# Varying a minibinder against a manganese transport regulator

The target is a manganese transport regulator from Coriobacteriia.

Target sequence: MEFPPMISVDSSLDPADADRDSISHTKTMTTESSEDYLEAIFVIRAERGSCRNVDIAEYLGITKPSVTKALSSLSSQSLVEVVDRDVRLTQRGLGIAKATLEKHEFFRRLLCDAGVDDEVASKEACRMEHCLSADSFEKFSAYLKPR

Starting binder: PSFKERFEKLLGEMEEILKLSEEILSKKQYQFMEDDLDEFKQVYDEADELAQSLGEEKFQKFLSENQDIKNRLANIRKNIYRIIGEYEKAMQ

Computed backbone of the complex, before any changes:
Amino acid sequence: MEFPPMISVDSSLDPADADRDSISHTKTMTTESSEDYLEAIFVIRAERGSCRNVDIAEYLGITKPSVTKALSSLSSQSLVEVVDRDVRLTQRGLGIAKATLEKHEFFRRLLCDAGVDDEVASKEACRMEHCLSADSFEKFSAYLKPR
Amino acid sequence: PSFKERFEKLLGEMEEILKLSEEILSKKQYQFMEDDLDEFKQVYDEADELAQSLGEEKFQKFLSENQDIKNRLANIRKNIYRIIGEYEKAMQ
């Protein structure tokens, strides 16, 4: 796993001392962002049988380091597991992913039934699915069901 | 963008990955280290290709005229080798 030197330079003669190692690391994931990642992992695995960082990056349109950072955070929350670079949902992560997808499909279908274009409905449903708690969504969707 | 702007962007990207590497190591999340190091290497190789496109003589002049950039590069190299060493020791 050794990296080749970036440039042919004799660095043994130019020591650089860093006086301070102040590194500020900020939690980068919101609840909405976490749900997007978990849903993506679920969909990718359902389609392909496995899920790598590059698959998530392509699906969400973001960089691979951003995916690694998100997965590190989700792993700390016991929502994902990584085995031999295969990204898997824990039972808890799977529950969140399925709940998020259920909300997405409910809102997407509701918008489509109202006459919204399918592409617009999908995009707007993605924003709506994070607005309601599970309890609120259950009550709201039951209220809106035809009788 | 200028050569300086392009090179500084790649330095910044490497610095951000190194911060993530430190966090991964501090949490003992070794399962992310191989992807993290691959991602670092990808940016490192891009910076090296950019430096090579300028040529050795002009690149050394660029570094001599931009001491802050020279120092950042030295720190990046120091930190990545330290991180690799810590990871390899942990995997023993």

All structures and binding effects here are computed predictions, not measurements.

## 1. Positions 39 and 48

Q: The binder's Glu39 lies against target Lys64 and Pro65 and hydrogen-bonds to Thr68, while its Asp48 touches target Met6. Does changing glutamate 39 to isoleucine and aspartate 48 to threonine make predicted binding more or less tight?

A: Less tight, so the starting binder remains the working design. Ile39 keeps the packing but lacks the hydrogen bond, and Thr48 only grazes Met6. Either loss may outweigh the new hydrogen bonds to the target's backbone elsewhere.

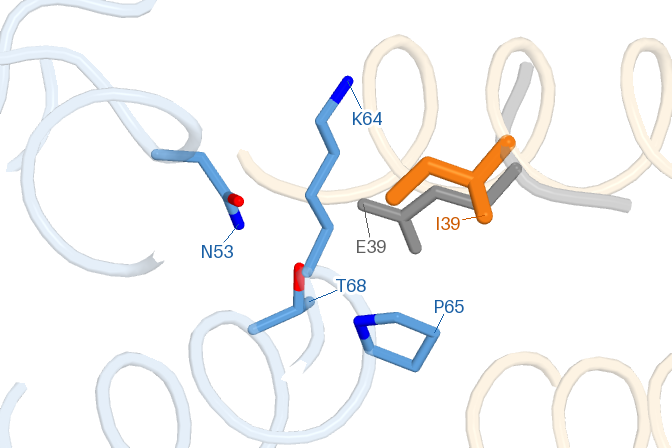
Glutamate 39 (gray) to isoleucine (orange), with target Lys64, Pro65 and Thr68 (blue). Only one of the repeated predictions is pictured each time, with dashes for its possible hydrogen bonds; the description keeps to bonds found in a majority of the models.

## 2. Positions 38 and 70

Q: Binder Asp38 forms a salt bridge with target Arg85, and binder Lys70 has no regular partner. What happens to affinity on changing aspartate 38 to alanine and lysine 70 to isoleucine?

A: Predicted affinity falls sharply, and no reliable complex emerges. Losing the salt bridge is a plausible cause, though the two changes cannot be separated.

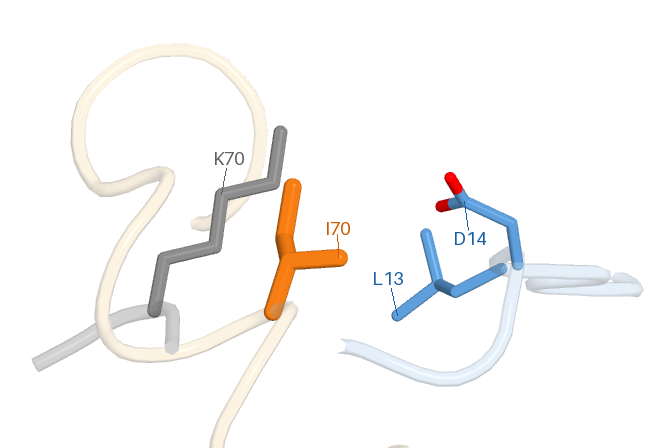
Lysine 70 to isoleucine, with target Leu13 and Asp14.

## 3. Positions 77 and 78

Q: Binder Arg77 brushes target Pro5 and Val9, and binder Lys78 brushes target Ala18. Would you expect arginine 77 to glutamate and lysine 78 to glutamate to loosen the hold?

A: Yes, the modelled hold loosens greatly, and the binder's placement becomes uncertain. Such light contacts hardly explain this, but reversing two charges might repel the target's nearby aspartates.

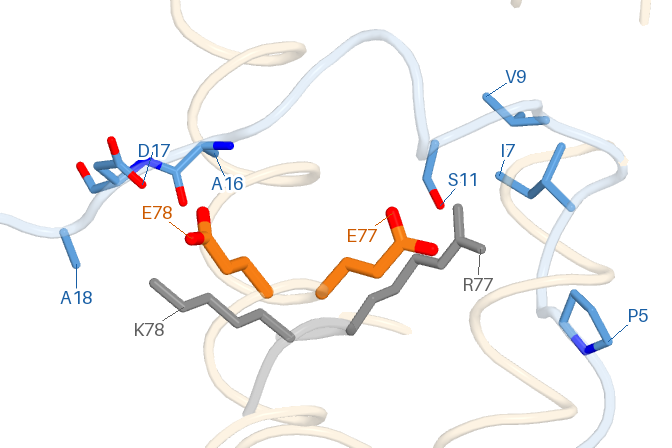
Arginine 77 and lysine 78 to glutamate, overlaid on the earlier pose, with target Pro5, Val9 and Ala18.

## 4. Positions 19 and 32

Q: Binder Lys19 grazes target Ile23, while binder Phe32 nestles among target Leu71, Ser72, Ser75 and Val82. Is it true that lysine 19 to glutamine with phenylalanine 32 to arginine weakens predicted binding?

A: Yes, severely, leaving no dependable model of the complex. Charged arginine probably suits this partly greasy patch much less than an aromatic ring does, although the other change may contribute.

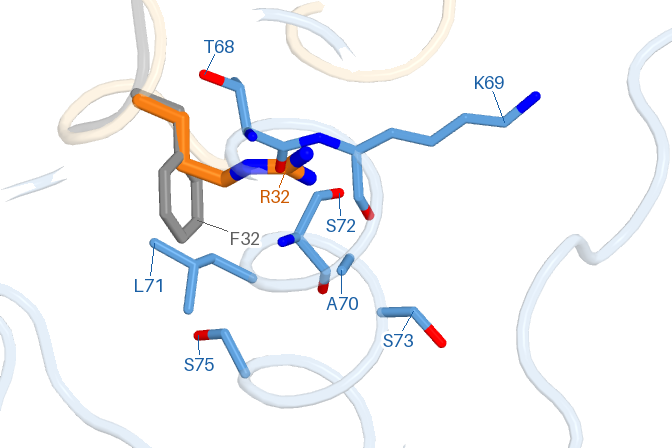
Phenylalanine 32 to arginine, overlaid on the earlier pose, with target Leu71, Ser72 and Ser75.

## 5. Positions 32 and 48

Q: Binder Phe32 covers that same patch, and binder Asp48 meets target Met6. With phenylalanine 32 to asparagine and aspartate 48 to glutamate, does the variant bind more or less tightly?

A: Far less tightly, the prediction says, and its position is unresolved. Suspicion again falls on losing the ring, since small, polar asparagine cannot cover as much surface.

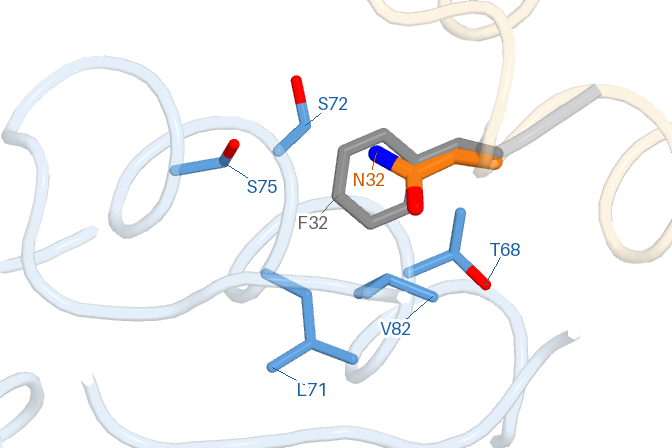
Phenylalanine 32 to asparagine, overlaid on the earlier pose, with target Leu71 and Val82.

## 6. Position 40

Q: Phe40, in the binder's second helix, rests against Phe3 in the target's N-terminal loop. How does affinity respond to changing phenylalanine 40 to tryptophan?

A: Predicted affinity rises, and this becomes the working design. Trp40 still meets Phe3, while binder Phe32 and Ile84 gain contacts with target Thr68 and Met1, respectively. The benefit may come from small adjustments across the interface more than from ring size.

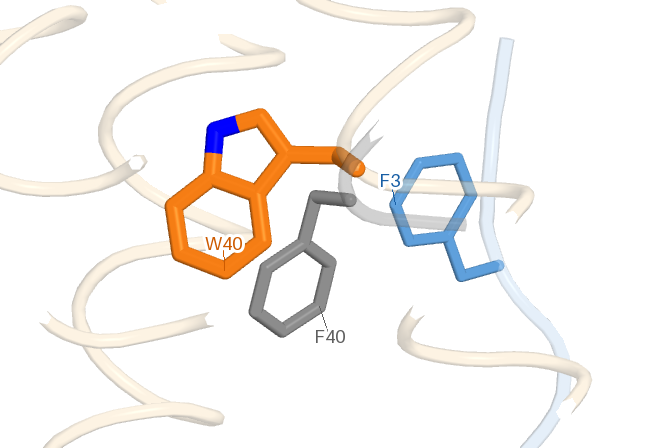
Phenylalanine 40 to tryptophan, with target Phe3.

## 7. Position 38

Q: Binder Asp38 pairs with target Arg85. Should changing aspartate 38 to histidine loosen the binder's grip?

A: Yes, the computed grip is much looser, with no convincing bound arrangement. Histidine is bulkier and mostly neutral, so this single change suggests that Arg85 needs a compact, negative partner here.

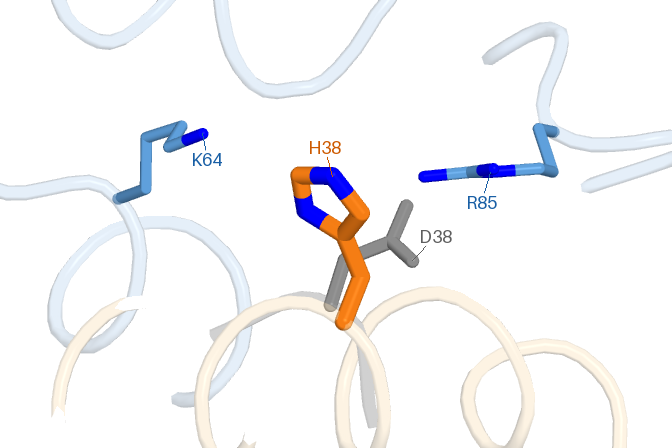
Aspartate 38 to histidine, overlaid on the earlier pose, with target Lys64 and Arg85.

## 8. Position 40

Q: Binder Trp40 leans on target Phe3. Suppose a colleague thinks tryptophan 40 to tyrosine weakens binding: does the prediction agree?

A: No, predicted binding is comparable, and Trp40 stays. Tyr40 also meets Phe3, and binder Tyr44 picks up target Pro4. Either aromatic ring seems to serve.

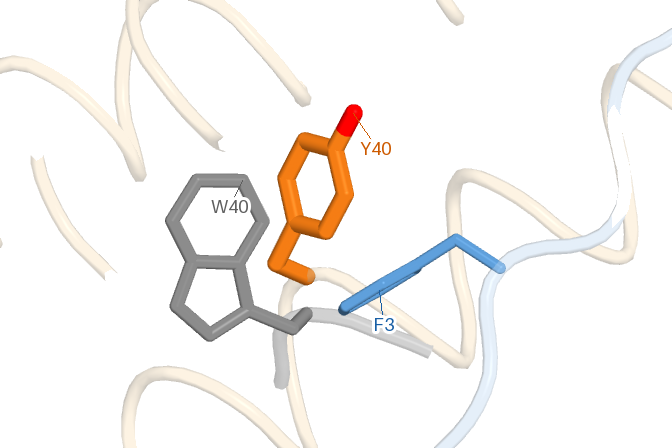
Tryptophan 40 to tyrosine, with target Phe3.

## 9. Position 56

Q: Glu56, in the binder's third helix, lies against target Ile7. Does glutamate 56 to alanine make binding tighter or weaker?

A: It is predicted to be about equally tight, and Glu56 is retained. Alanine scarcely reaches Ile7, which suggests that this contact contributes little.

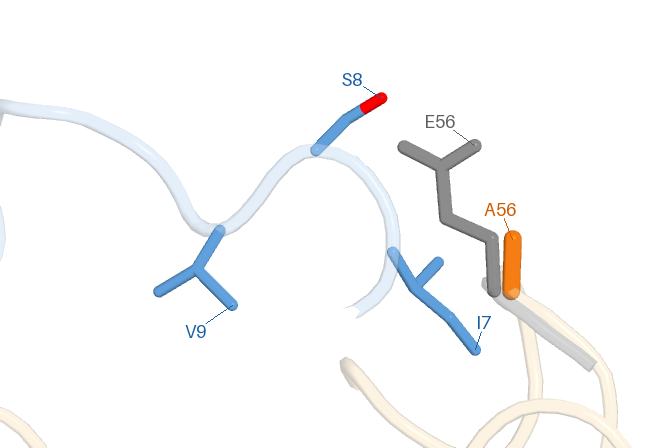
Glutamate 56 to alanine, with target Ile7, Ser8 and Val9.

## 10. Positions 34 and 35

Q: Binder Glu34 touches target Arg85, while binder Asp35 forms a salt bridge with it and touches target Asn53. What do glutamate 34 to aspartate and aspartate 35 to glycine do to affinity?

A: Computed affinity drops steeply, and the binder cannot be placed reliably. Glycine removes a charge and tends to destabilize helices, either of which could matter, as could the shorter acid at 34.

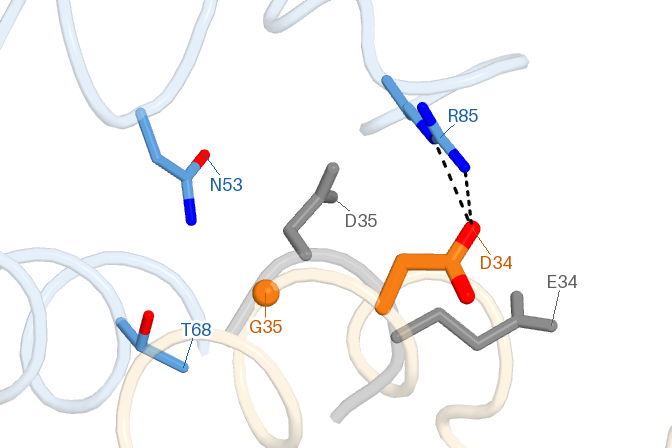
Glutamate 34 to aspartate and aspartate 35 to glycine, with target Asn53 and Arg85.

## 11. Position 23

Q: Glu23, in the binder's first helix, has no consistent target contact. Would you expect glutamate 23 to aspartate to loosen the hold?

A: No, the modelled hold is essentially unchanged, so Glu23 stays. The binder shifts and Asp23 skims target Ser72, probably too lightly to matter.

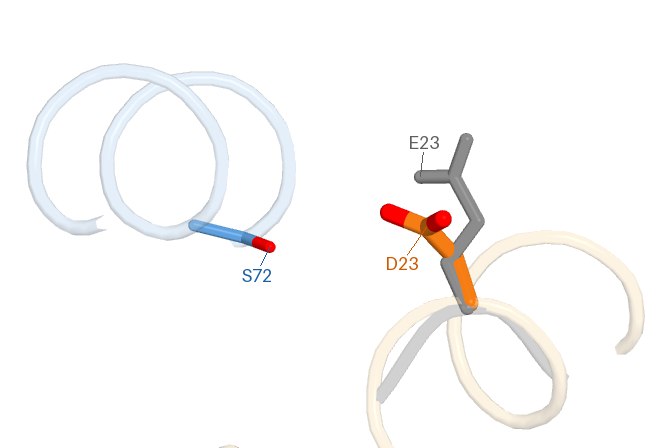
Glutamate 23 to aspartate, with target Ser72 and the old binder overlaid on the new pose.

## 12. Positions 34 and 56

Q: Binder Glu34 and Glu56 touch target Arg85 and Ile7, respectively. Is it true that glutamate 34 to tryptophan with glutamate 56 to asparagine gives poorer predicted binding?

A: Yes, far poorer. Both contacts persist, Asn56 adds target Asp10, and binder Glu39 pairs with target Lys64. However, the binder shifts, losing its Ile17 contact with target Pro65 and its Glu39 hydrogen bond to target Thr68. Bulky tryptophan may be unseating it.

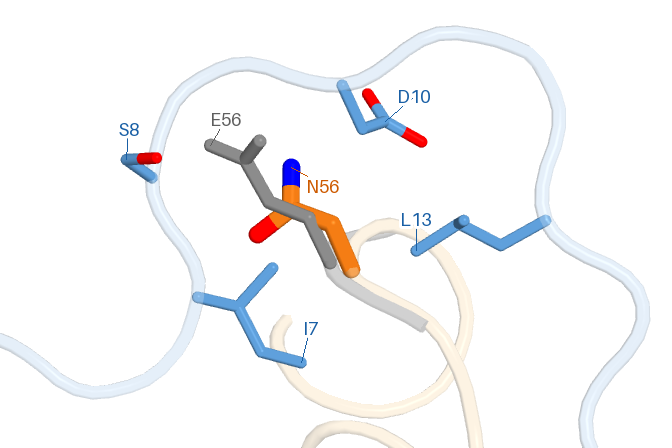
Glutamate 56 to asparagine, with target Ile7 and Asp10 and the old binder overlaid on the new pose.

## 13. Positions 42 and 49

Q: In the binder's second helix, Gln42 hydrogen-bonds to target Lys64, and Glu49 has no steady partner. Do glutamine 42 to glutamate and glutamate 49 to alanine make binding more or less tight?

A: Tighter, by prediction, and both enter the working design. Glu42 forms a salt bridge with Lys64, the binder shifts, and its Tyr44 meets target Pro4. Ala49 still lacks a partner, so the charge pair is the likelier explanation, though it is not tested alone.

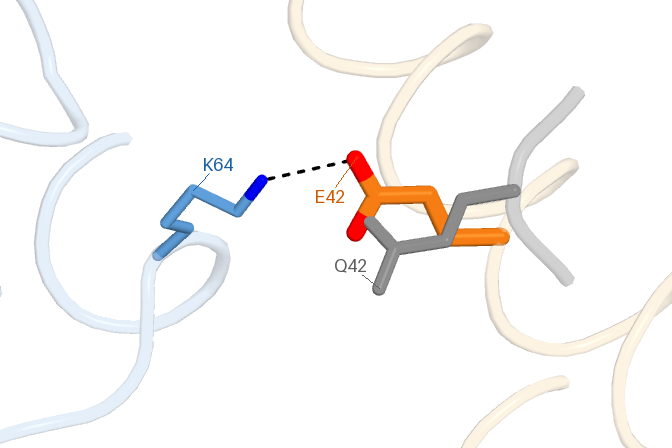
Glutamine 42 to glutamate, with target Lys64.

## 14. Position 40

Q: Binder Trp40 still sits against target Phe3. What happens to affinity on returning tryptophan 40 to phenylalanine?

A: Predicted affinity holds steady, and Trp40 is kept. The Phe3 contact survives. Target Met6 gains binder Phe59 but loses a backbone hydrogen bond with binder Tyr44, and target Met1 loses binder Leu37. Tryptophan's earlier advantage apparently depends on its surroundings.

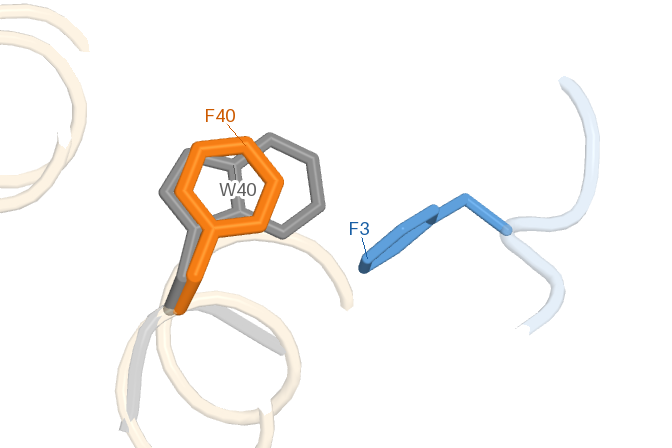
Tryptophan 40 to phenylalanine, with target Phe3 and the old binder overlaid on the new pose.

## 15. Positions 19 and 20

Q: In the binder's first helix, Lys19 now has no regular contact, while Leu20 presses on target Thr68 and Lys69. Would lysine 19 to leucine and leucine 20 to glutamine loosen the grip?

A: Yes, the predicted grip loosens greatly. Gln20 keeps both neighbors and Leu19 grazes target Ser24. Despite new contacts with target Met1 and Ile7, binder Phe7 and Phe32 lose target Met6 and Thr68, respectively. Burying polar glutamine in leucine's place may be costly.

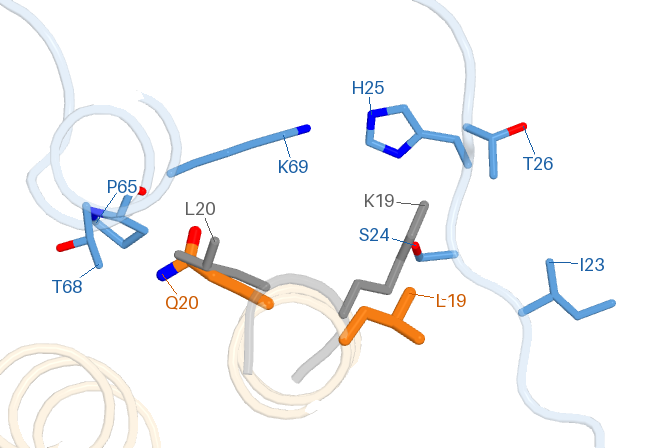
Lysine 19 to leucine and leucine 20 to glutamine, with target Ser24, Thr68 and Lys69.

## 16. Positions 36 and 39

Q: Binder Asp36 lacks a stable contact, while binder Glu39 touches target Lys64 and Pro65 and hydrogen-bonds to Thr68. Should a colleague expect poorer binding from aspartate 36 to leucine and glutamate 39 to phenylalanine?

A: No, modelled binding is stronger, and both changes carry forward. Leu36 covers Thr68, Phe39 spreads across target Asn53, Lys64 and Pro65, and binder Leu20 also reaches Pro65. Together, the added nonpolar contacts probably more than repay the lost hydrogen bond.

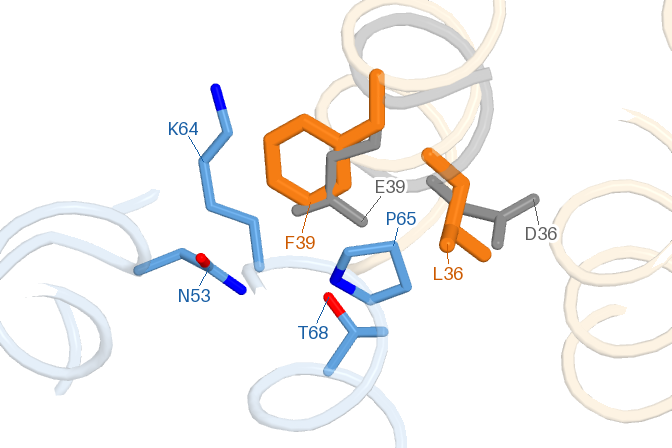
Aspartate 36 to leucine and glutamate 39 to phenylalanine, with target Asn53, Lys64, Pro65 and Thr68.

## 17. Position 32

Q: Binder Phe32 contacts target Thr68, Leu71, Ser72, Ser75 and Val82. Does the phenylalanine 32 to glutamine variant bind more or less tightly?

A: Much less tightly in the prediction, with no trustworthy placement. This change isolates position 32, supporting the idea that its ring is an anchor that polar side chains cannot replace.

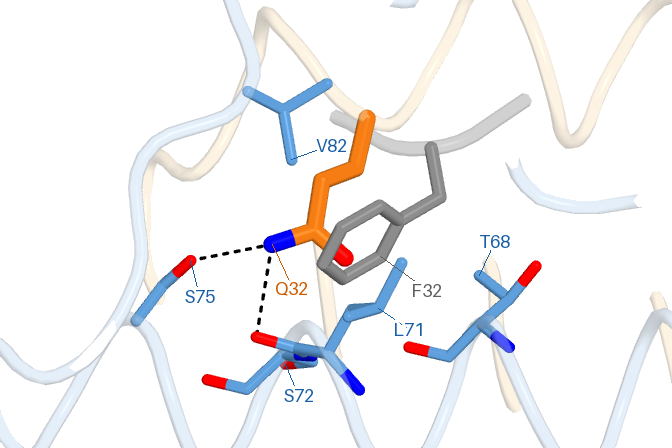
Phenylalanine 32 to glutamine, with target Leu71, Ser72 and Val82.

## 18. Position 39

Q: Binder Phe39 lies across target Asn53, Lys64 and Pro65. What does phenylalanine 39 to tyrosine do to affinity?

A: Computed affinity stays about level, and Phe39 remains. Tyr39 keeps Lys64 and Pro65 and hydrogen-bonds to target Asn53 and Thr68. Binder Ile24 reaches target Ser72, but binder Glu34 loses a salt bridge with target Arg85, so gains and losses may cancel.

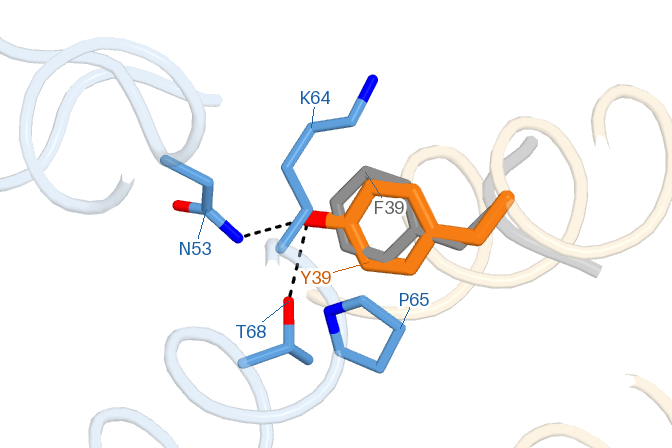
Phenylalanine 39 to tyrosine, with target Asn53, Lys64, Pro65 and Thr68.

## What this target wants

The best design is variant 16, predicted to bind far better than the start. It carries Leu36, Phe39, Trp40, Glu42 and Ala49, all in the binder's second helix.

Final sequence: PSFKERFEKLLGEMEEILKLSEEILSKKQYQFMEDLLDFWKEVYDEADALAQSLGEEKFQKFLSENQDIKNRLANIRKNIYRIIGEYEKAMQ

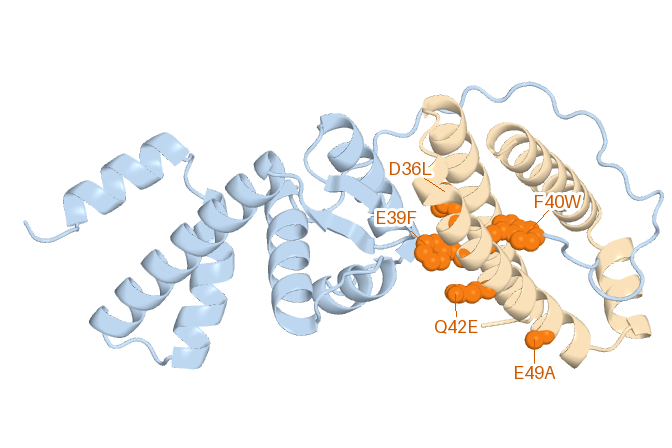
The final complex, with the target pale blue, the binder pale orange and side chains that differ from the start as orange spheres.

The predictions favor nonpolar side chains along the target helix bearing Pro65, Thr68 and Leu71. Binder Phe32 is the clearest anchor, joined by leucines at 20 and 36 and phenylalanine or tyrosine at 39. Against target Phe3, several aromatic rings serve at binder position 40.

They also favor acids facing the target's positive charges: binder Glu34, Asp35 and Asp38 around target Arg85, and binder Glu42 beside target Lys64. Binder positions 23 and 56 appear more forgiving.

The predictions argue against polar replacements for binder Phe32 and against disturbing the acids around target Arg85. On the less direct evidence of paired changes, they also disfavor glutamine at binder position 20, glycine at 35 and negative charges at 77 and 78.